The target is an AraC effector-binding domain-containing protein from Actinomycetes.

Target sequence: MSYEVTEVDLPERPAAVVRGHVAHDGIPAFLGGAFSAVIAAVGPRGLGPAGPAFARYRVADDGGWDIEAGFSLLAPLVGGDGEVEATTLPAGLAARTLHVGDYGMLGEAYAAVTAWLSEHDLAAAGEPWECYLDGPEVETPRTEVFFPCRPR

Starting minibinder sequence: SRRDIIKAYAQFYGAQYIWERANVRKVKRELKKDPNDPELIRKKRDGEAEMKYLQKEYKKYKKMLQ

All structures and outcomes here were computed from predicted binding interfaces, not measured.

The first mutant carried Trp19Phe, in the binder's first helix. The tryptophan had nestled among the target's Ile27, Pro28, Leu31, Tyr103, Leu106 and Tyr132, and hydrogen-bonded to Tyr132. Predicted binding was far weaker than for the starting design, which served as the baseline. No reliable bound arrangement emerged. Phenylalanine is smaller and lacks the indole NH, so it probably sacrificed both packing and the hydrogen bond.

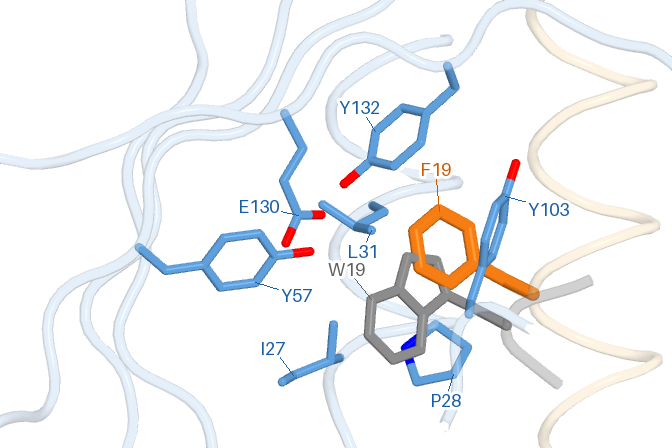
Trp19Phe near target Ile27, Pro28, Tyr103 and Tyr132, with the old side chain gray, the new one orange and target residues blue. In every panel, a dashed line is a polar contact in that particular model; the discussion ignores those that don't recur across predictions.

Ala8Tyr, earlier in the same helix, replaced a methyl group that rested against target Ile39, Pro49 and Phe71. This mutant ranked far worse. Its position on the target was uncertain, though one possibility is that this nonpolar patch offered no partner for a buried hydroxyl.

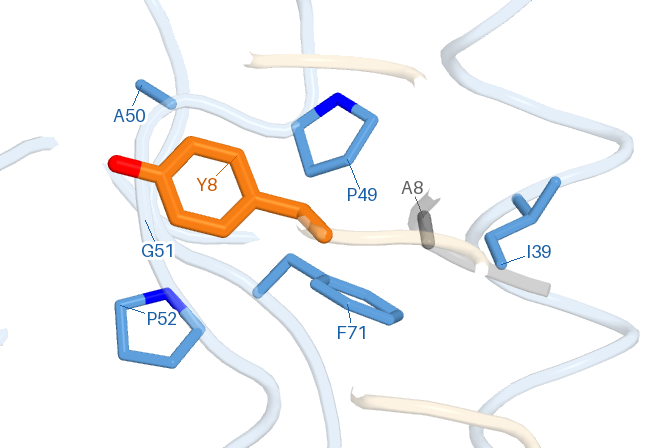
Ala8Tyr beside target Ile39, Pro49 and Phe71.

Gln11Phe changed a first-helix glutamine that only grazed the target's Gly51, Pro52 and Ala53. The swap was predicted to diminish binding greatly. There was no trustworthy complex to inspect, but a rigid ring may have fitted poorly where a flexible polar chain had lain near the target's backbone.

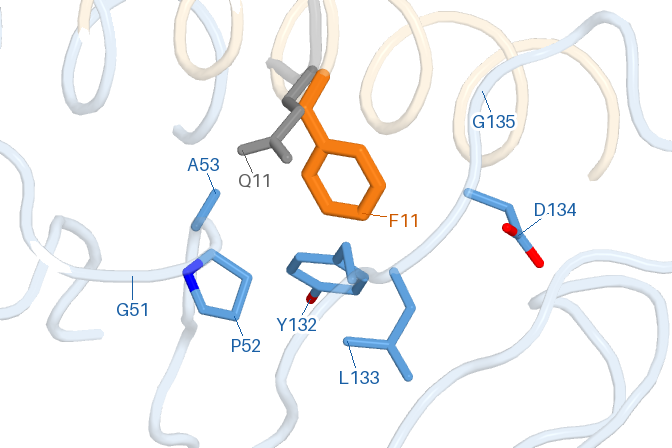
Gln11Phe with target Gly51, Pro52 and Ala53.

Ala8Ile put a branched hydrocarbon in place of the alanine facing target Ile39, Pro49 and Phe71. It came out far behind in the prediction, and the binder could not be placed with confidence. Isoleucine branches at its beta carbon, right beside the backbone, which may have crowded the helix against the target.

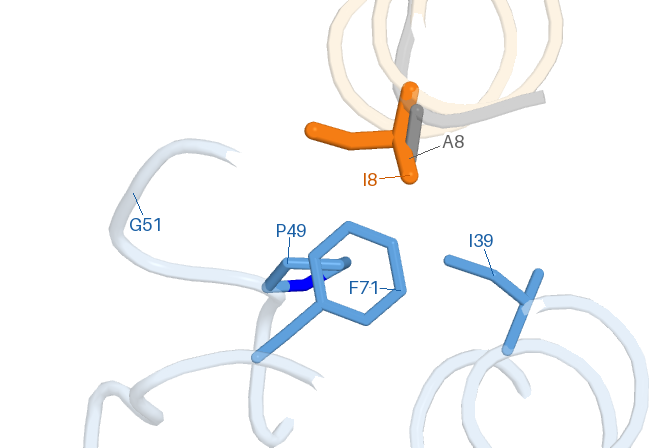
Ala8Ile among target Ile39, Pro49, Gly51 and Phe71.

Ile18Asn exchanged a first-helix isoleucine that had leaned on the target's Tyr103, Gly135, Pro136 and Pro141. Predicted binding was much stronger, and this mutant became the baseline. The asparagine stayed against Tyr103 and Pro141 while hydrogen-bonding to Tyr103 and the backbone of target Asp134. Binder Arg21 also gained a hydrogen bond to the backbone of target Val138. These loops apparently offered polar partners that a small amide could satisfy and a hydrocarbon could not.

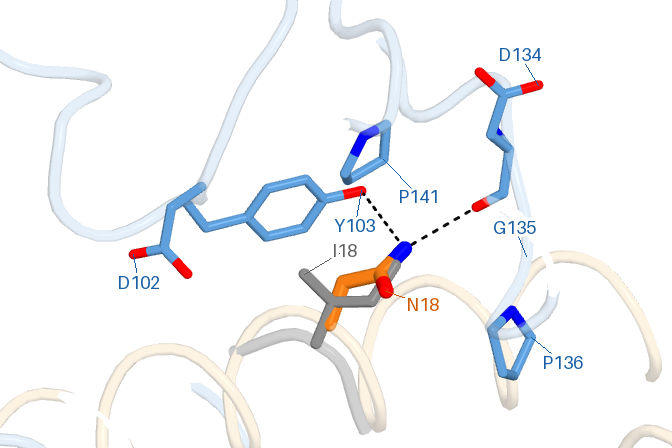
Ile18Asn with target Tyr103, Asp134, Pro136 and Pro141.

On that baseline, Trp19Ile removed the indole that touched target Ile27, Pro28, Leu31, Tyr103 and Leu106 and hydrogen-bonded to Tyr132. The mutant ranked far worse and yielded no dependable complex. Being hydrophobic was seemingly not enough here, since isoleucine has neither tryptophan's broad, flat face nor its hydrogen-bond donor.

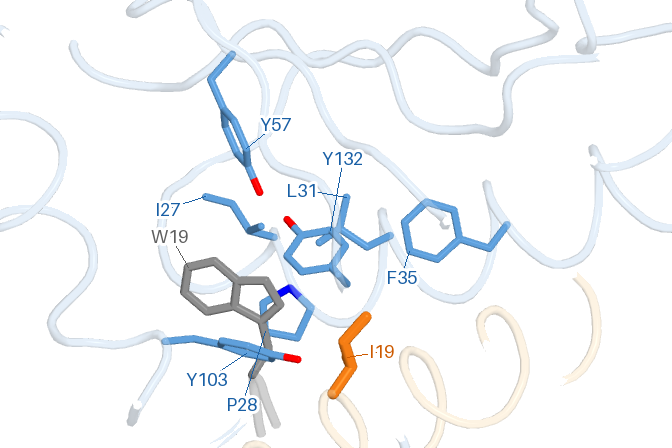
Trp19Ile amid target Ile27, Pro28, Leu31, Tyr103 and Tyr132.

Tyr17Leu altered a first-helix residue whose ring lay against target Pro136. Predicted binding was much weaker. The bound arrangement was too uncertain to read, but aromatic rings often stack favorably on proline, and leucine may have been unable to supply that contact.

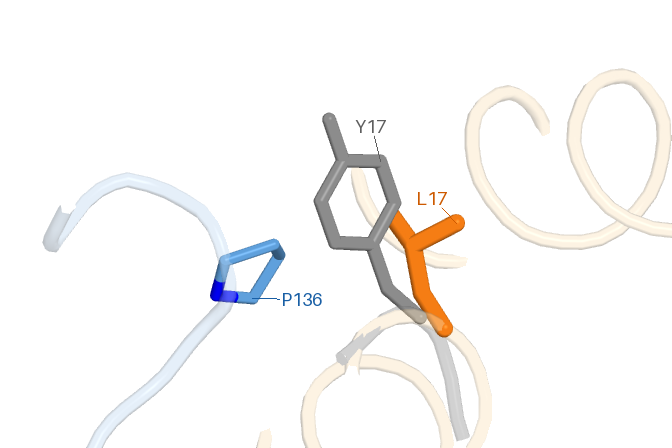
Tyr17Leu next to target Pro136.

Ala22Tyr enlarged a first-helix side chain that sat against target Tyr103. It came out far behind the baseline in the prediction. The new ring met target Gly104 instead, while binder Gln11 picked up a contact with target Pro52. Alanine probably allowed a close approach to Tyr103 that the bulkier residue could not preserve.

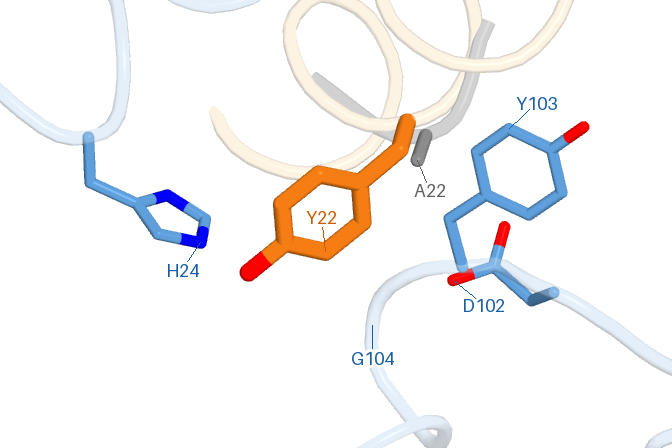
Ala22Tyr near target His24, Tyr103 and Gly104.

Asp4Arg reversed a charge near the start of the first helix, where the aspartate had scarcely reached target Pro49. The swap was predicted to boost binding and joined Ile18Asn in the baseline. Arginine hydrogen-bonded to the backbone of Pro49 and lay against target Leu74. Its length and hydrogen-bond donors likely let it use a surface that the short aspartate could not.

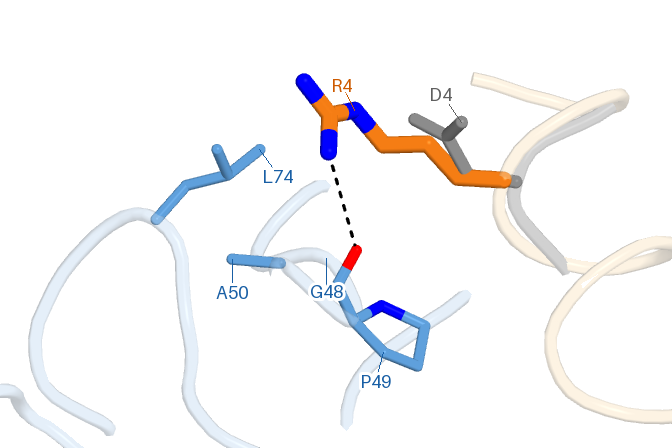
Asp4Arg with target Gly48, Pro49 and Leu74.

Tyr9Trp widened a first-helix aromatic residue that rested on target Ile39. This mutant ranked worse. The tryptophan retained Ile39 and also touched target Ser36, so the contacts alone did not explain the result. Touching more of a target need not mean fitting it better.

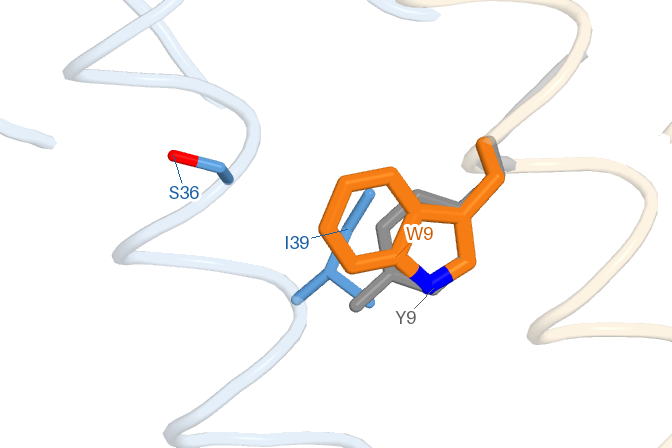
Tyr9Trp alongside target Ser36 and Ile39.

Ala8Val modestly enlarged the alanine seated on target Ile39, Pro49 and Phe71. It was predicted to diminish binding sharply. Valine kept those same neighbors, but binder Arg4, Ile5 and Phe12 lost touch with target Leu74, Gly43 and Gly32, respectively. This suggests that a beta branch, which isoleucine also has, nudged the surrounding stretch of helix out of place.

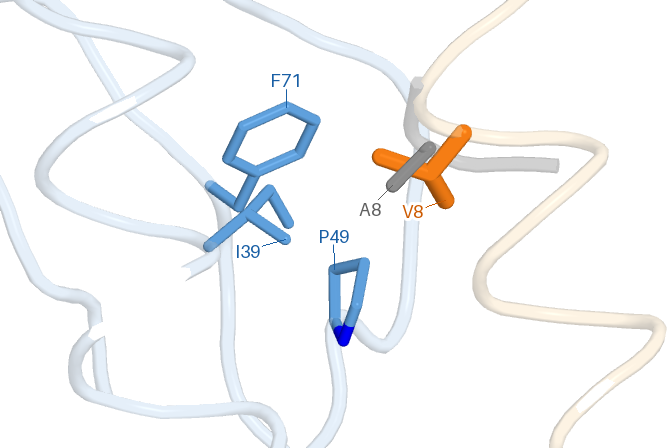
Ala8Val facing target Ile39, Pro49 and Phe71.

Glu20Arg reversed the charge of a first-helix glutamate lying against target Pro28. Predicted binding was far weaker. Arginine still touched Pro28, but binder Gln16 no longer packed there, and binder Asn23 lost its hydrogen bond to the backbone of target Asp25. Although Gln16 gained a bond to the backbone of target Gly32, the disturbance to neighboring residues may have outweighed it.

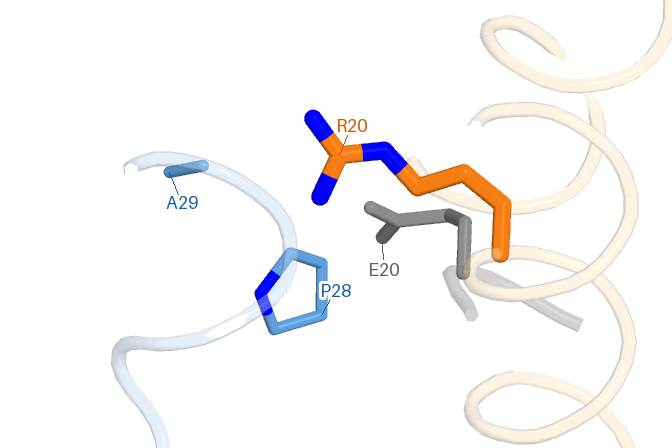
Glu20Arg beside target Pro28 and Ala29.

Arg4Glu replaced the arginine that hydrogen-bonded to the backbone of target Pro49 and touched Leu74. The mutant came out behind in the prediction. Glutamate merely brushed Pro49, much as aspartate had. Neither acid, when charged, can donate a hydrogen bond to a backbone carbonyl, which plausibly accounts for the preference for arginine.

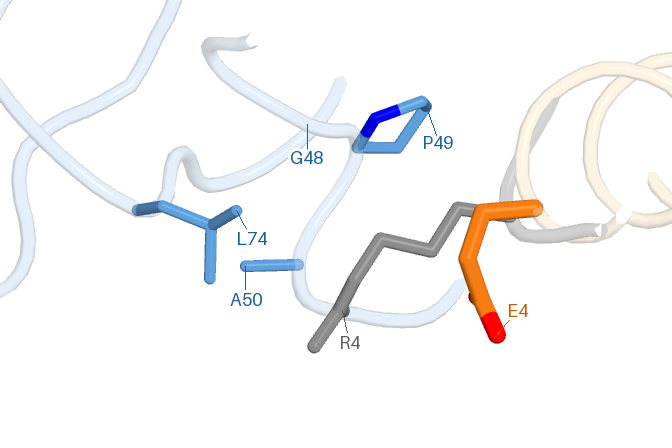
Arg4Glu near target Gly48, Pro49 and Leu74.

Arg25Glu changed a residue farther along the first helix that formed a salt bridge with target Asp102. Predicted binding was about the same, and the baseline kept its arginine. The glutamate made little contact with Asp102, while binder Arg21 moved its hydrogen bond from the backbone of target Val138 to that of Glu139. The salt bridge seemingly contributed little, as often happens when water competes for the charges.

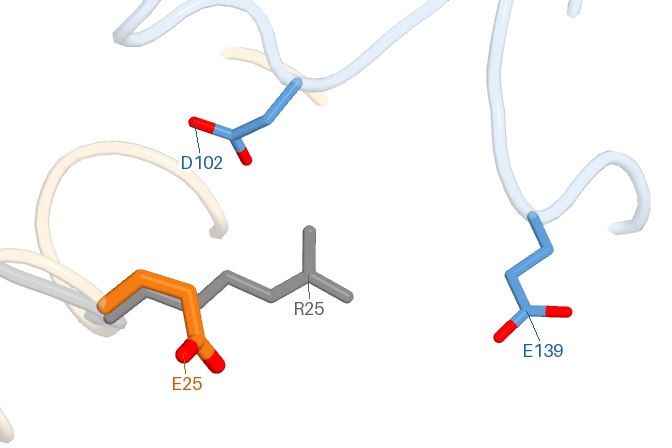
Arg25Glu with target Asp102 and Glu139.

Trp19Tyr exchanged the indole that, in this baseline, contacted target His24, Ile27, Pro28, Leu31, Tyr103, Leu106 and Tyr132, with a hydrogen bond to Tyr132. The mutant ranked worse. Tyrosine preserved much of the packing but lost His24 and Leu106, and it hydrogen-bonded to target Tyr57 and Glu130 instead. A ring with a polar group may partly stand in for tryptophan, which would fit the steeper setbacks for phenylalanine and isoleucine on earlier baselines.

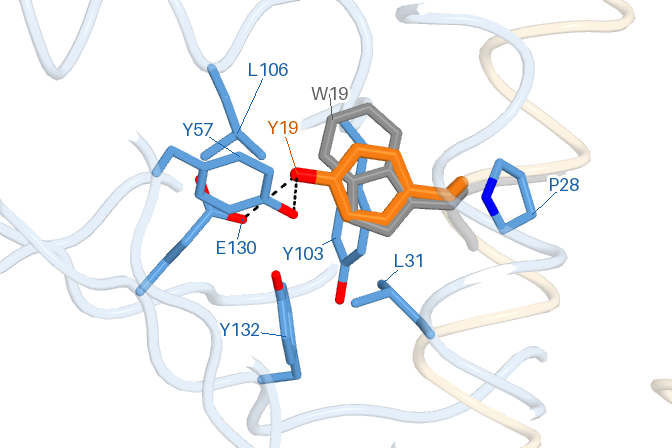
Trp19Tyr among target Tyr57, Tyr103, Leu106, Glu130 and Tyr132.

Ala8Phe placed an aromatic ring where alanine met target Ile39, Pro49 and Phe71. It came out about level in the prediction and was not carried forward. The ring kept those contacts and added target Val42, Gly43 and Gly48. Binder Arg4, Lys7 and Gln11 gained contacts with target Gly48, Pro49 and Pro52, respectively, but Arg4 lost its hydrogen bond to the Pro49 backbone, perhaps offsetting the gains. Size alone therefore seemed not to govern position 8. Phenylalanine has no beta branch or hydroxyl, which may be why it was tolerated, although isoleucine and tyrosine were tested on a different baseline.

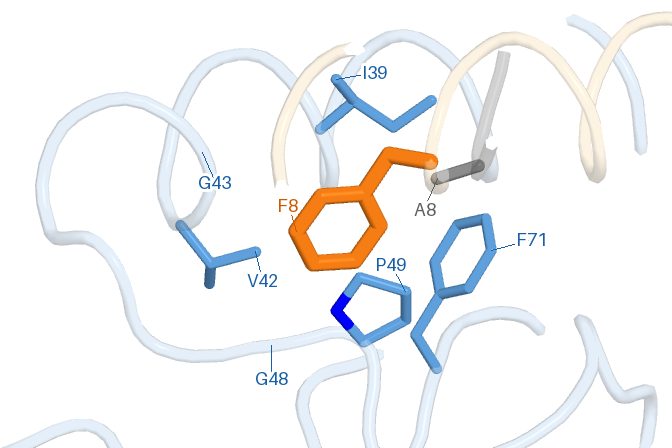
Ala8Phe with target Ile39, Val42, Gly43, Gly48, Pro49 and Phe71.

Phe12Ser put a small polar residue in place of a first-helix ring that spanned target Gly32, Phe35, Ser36 and Ile39. Predicted binding was stronger, and the swap entered the baseline. Serine touched only Phe35. Binder Arg4 gained packing against target Gly48 and Pro49, as did binder Tyr9 against target Ser36. Meanwhile, binder Gln16 lost its packing and hydrogen bond with target Pro28, and binder Trp19 lost target Leu31. Removing the ring may have let the helix settle differently, though these mixed changes offered no clear explanation.

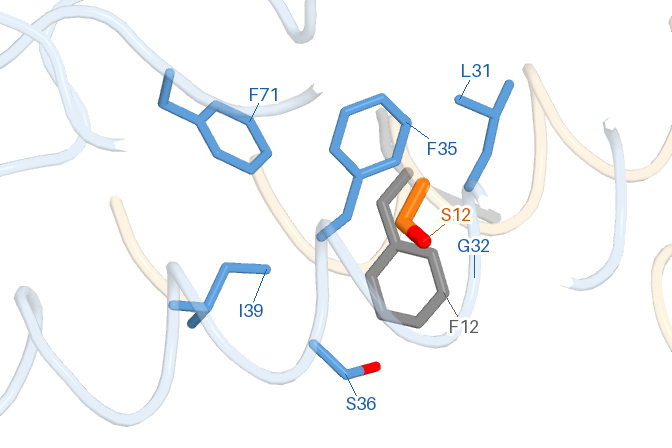
Phe12Ser opposite target Gly32, Phe35, Ser36 and Ile39.

Arg25Tyr substituted a neutral ring for the arginine paired with target Asp102. The mutant ranked about the same, leaving the baseline unchanged. Tyrosine rested against Asp102 and binder Arg21 took up the salt bridge, while binder Asn18 lost its hydrogen bond to target Tyr103. Together with the glutamate result, this suggested that position 25 could accept quite different chemistries.

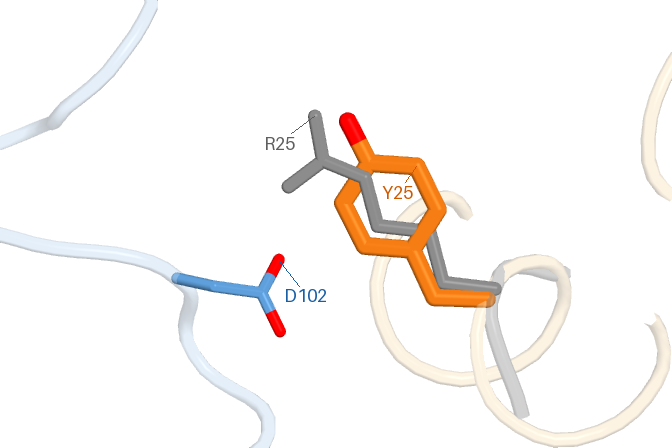
Arg25Tyr beside target Asp102.

The best design overall was Asp4Arg+Phe12Ser+Ile18Asn, which ranked far better than the start and had a confidently predicted interface.

Final sequence: SRRRIIKAYAQSYGAQYNWERANVRKVKRELKKDPNDPELIRKKRDGEAEMKYLQKEYKKYKKMLQ

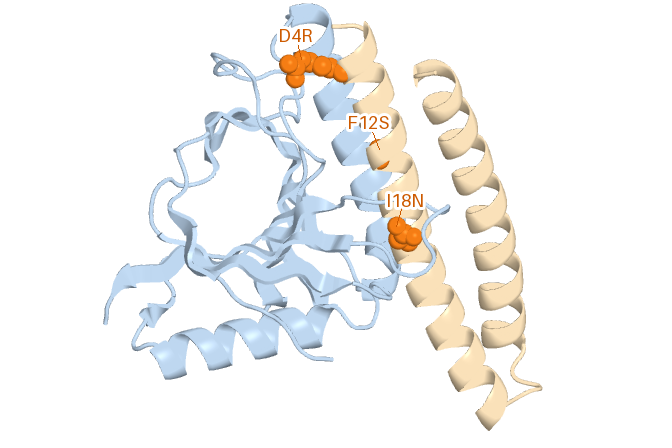
The whole final complex, with the target pale blue, the binder pale orange and the side chains of Asp4Arg+Phe12Ser+Ile18Asn as orange spheres.

Against this target, the predictions favor an interface carried by the binder's first helix, with Gln55 and Tyr58 of the second helix, both untested, touching the target loop around Pro136. At position 19 they favor tryptophan, which fills a largely hydrophobic site and hydrogen-bonds to target Tyr132. Beside it they favor a small amide at 18, bonding to target Tyr103 and the Asp134 backbone, and tyrosine over leucine at 17, against target Pro136. They also prefer a long hydrogen-bond donor such as arginine at 4, serine over phenylalanine at 12, and alanine at 22. Position 8 accepts alanine or phenylalanine, and position 25 appears permissive.

The predictions argue against smaller replacements for binder Trp19, beta-branched residues or tyrosine at 8, acids at 4, and arginine in place of Glu20. They likewise disfavor the larger aromatic residues tried at 9, 11 and 22. Overall, they favor well-placed polar groups around the tryptophan anchor and along the helix over added bulk.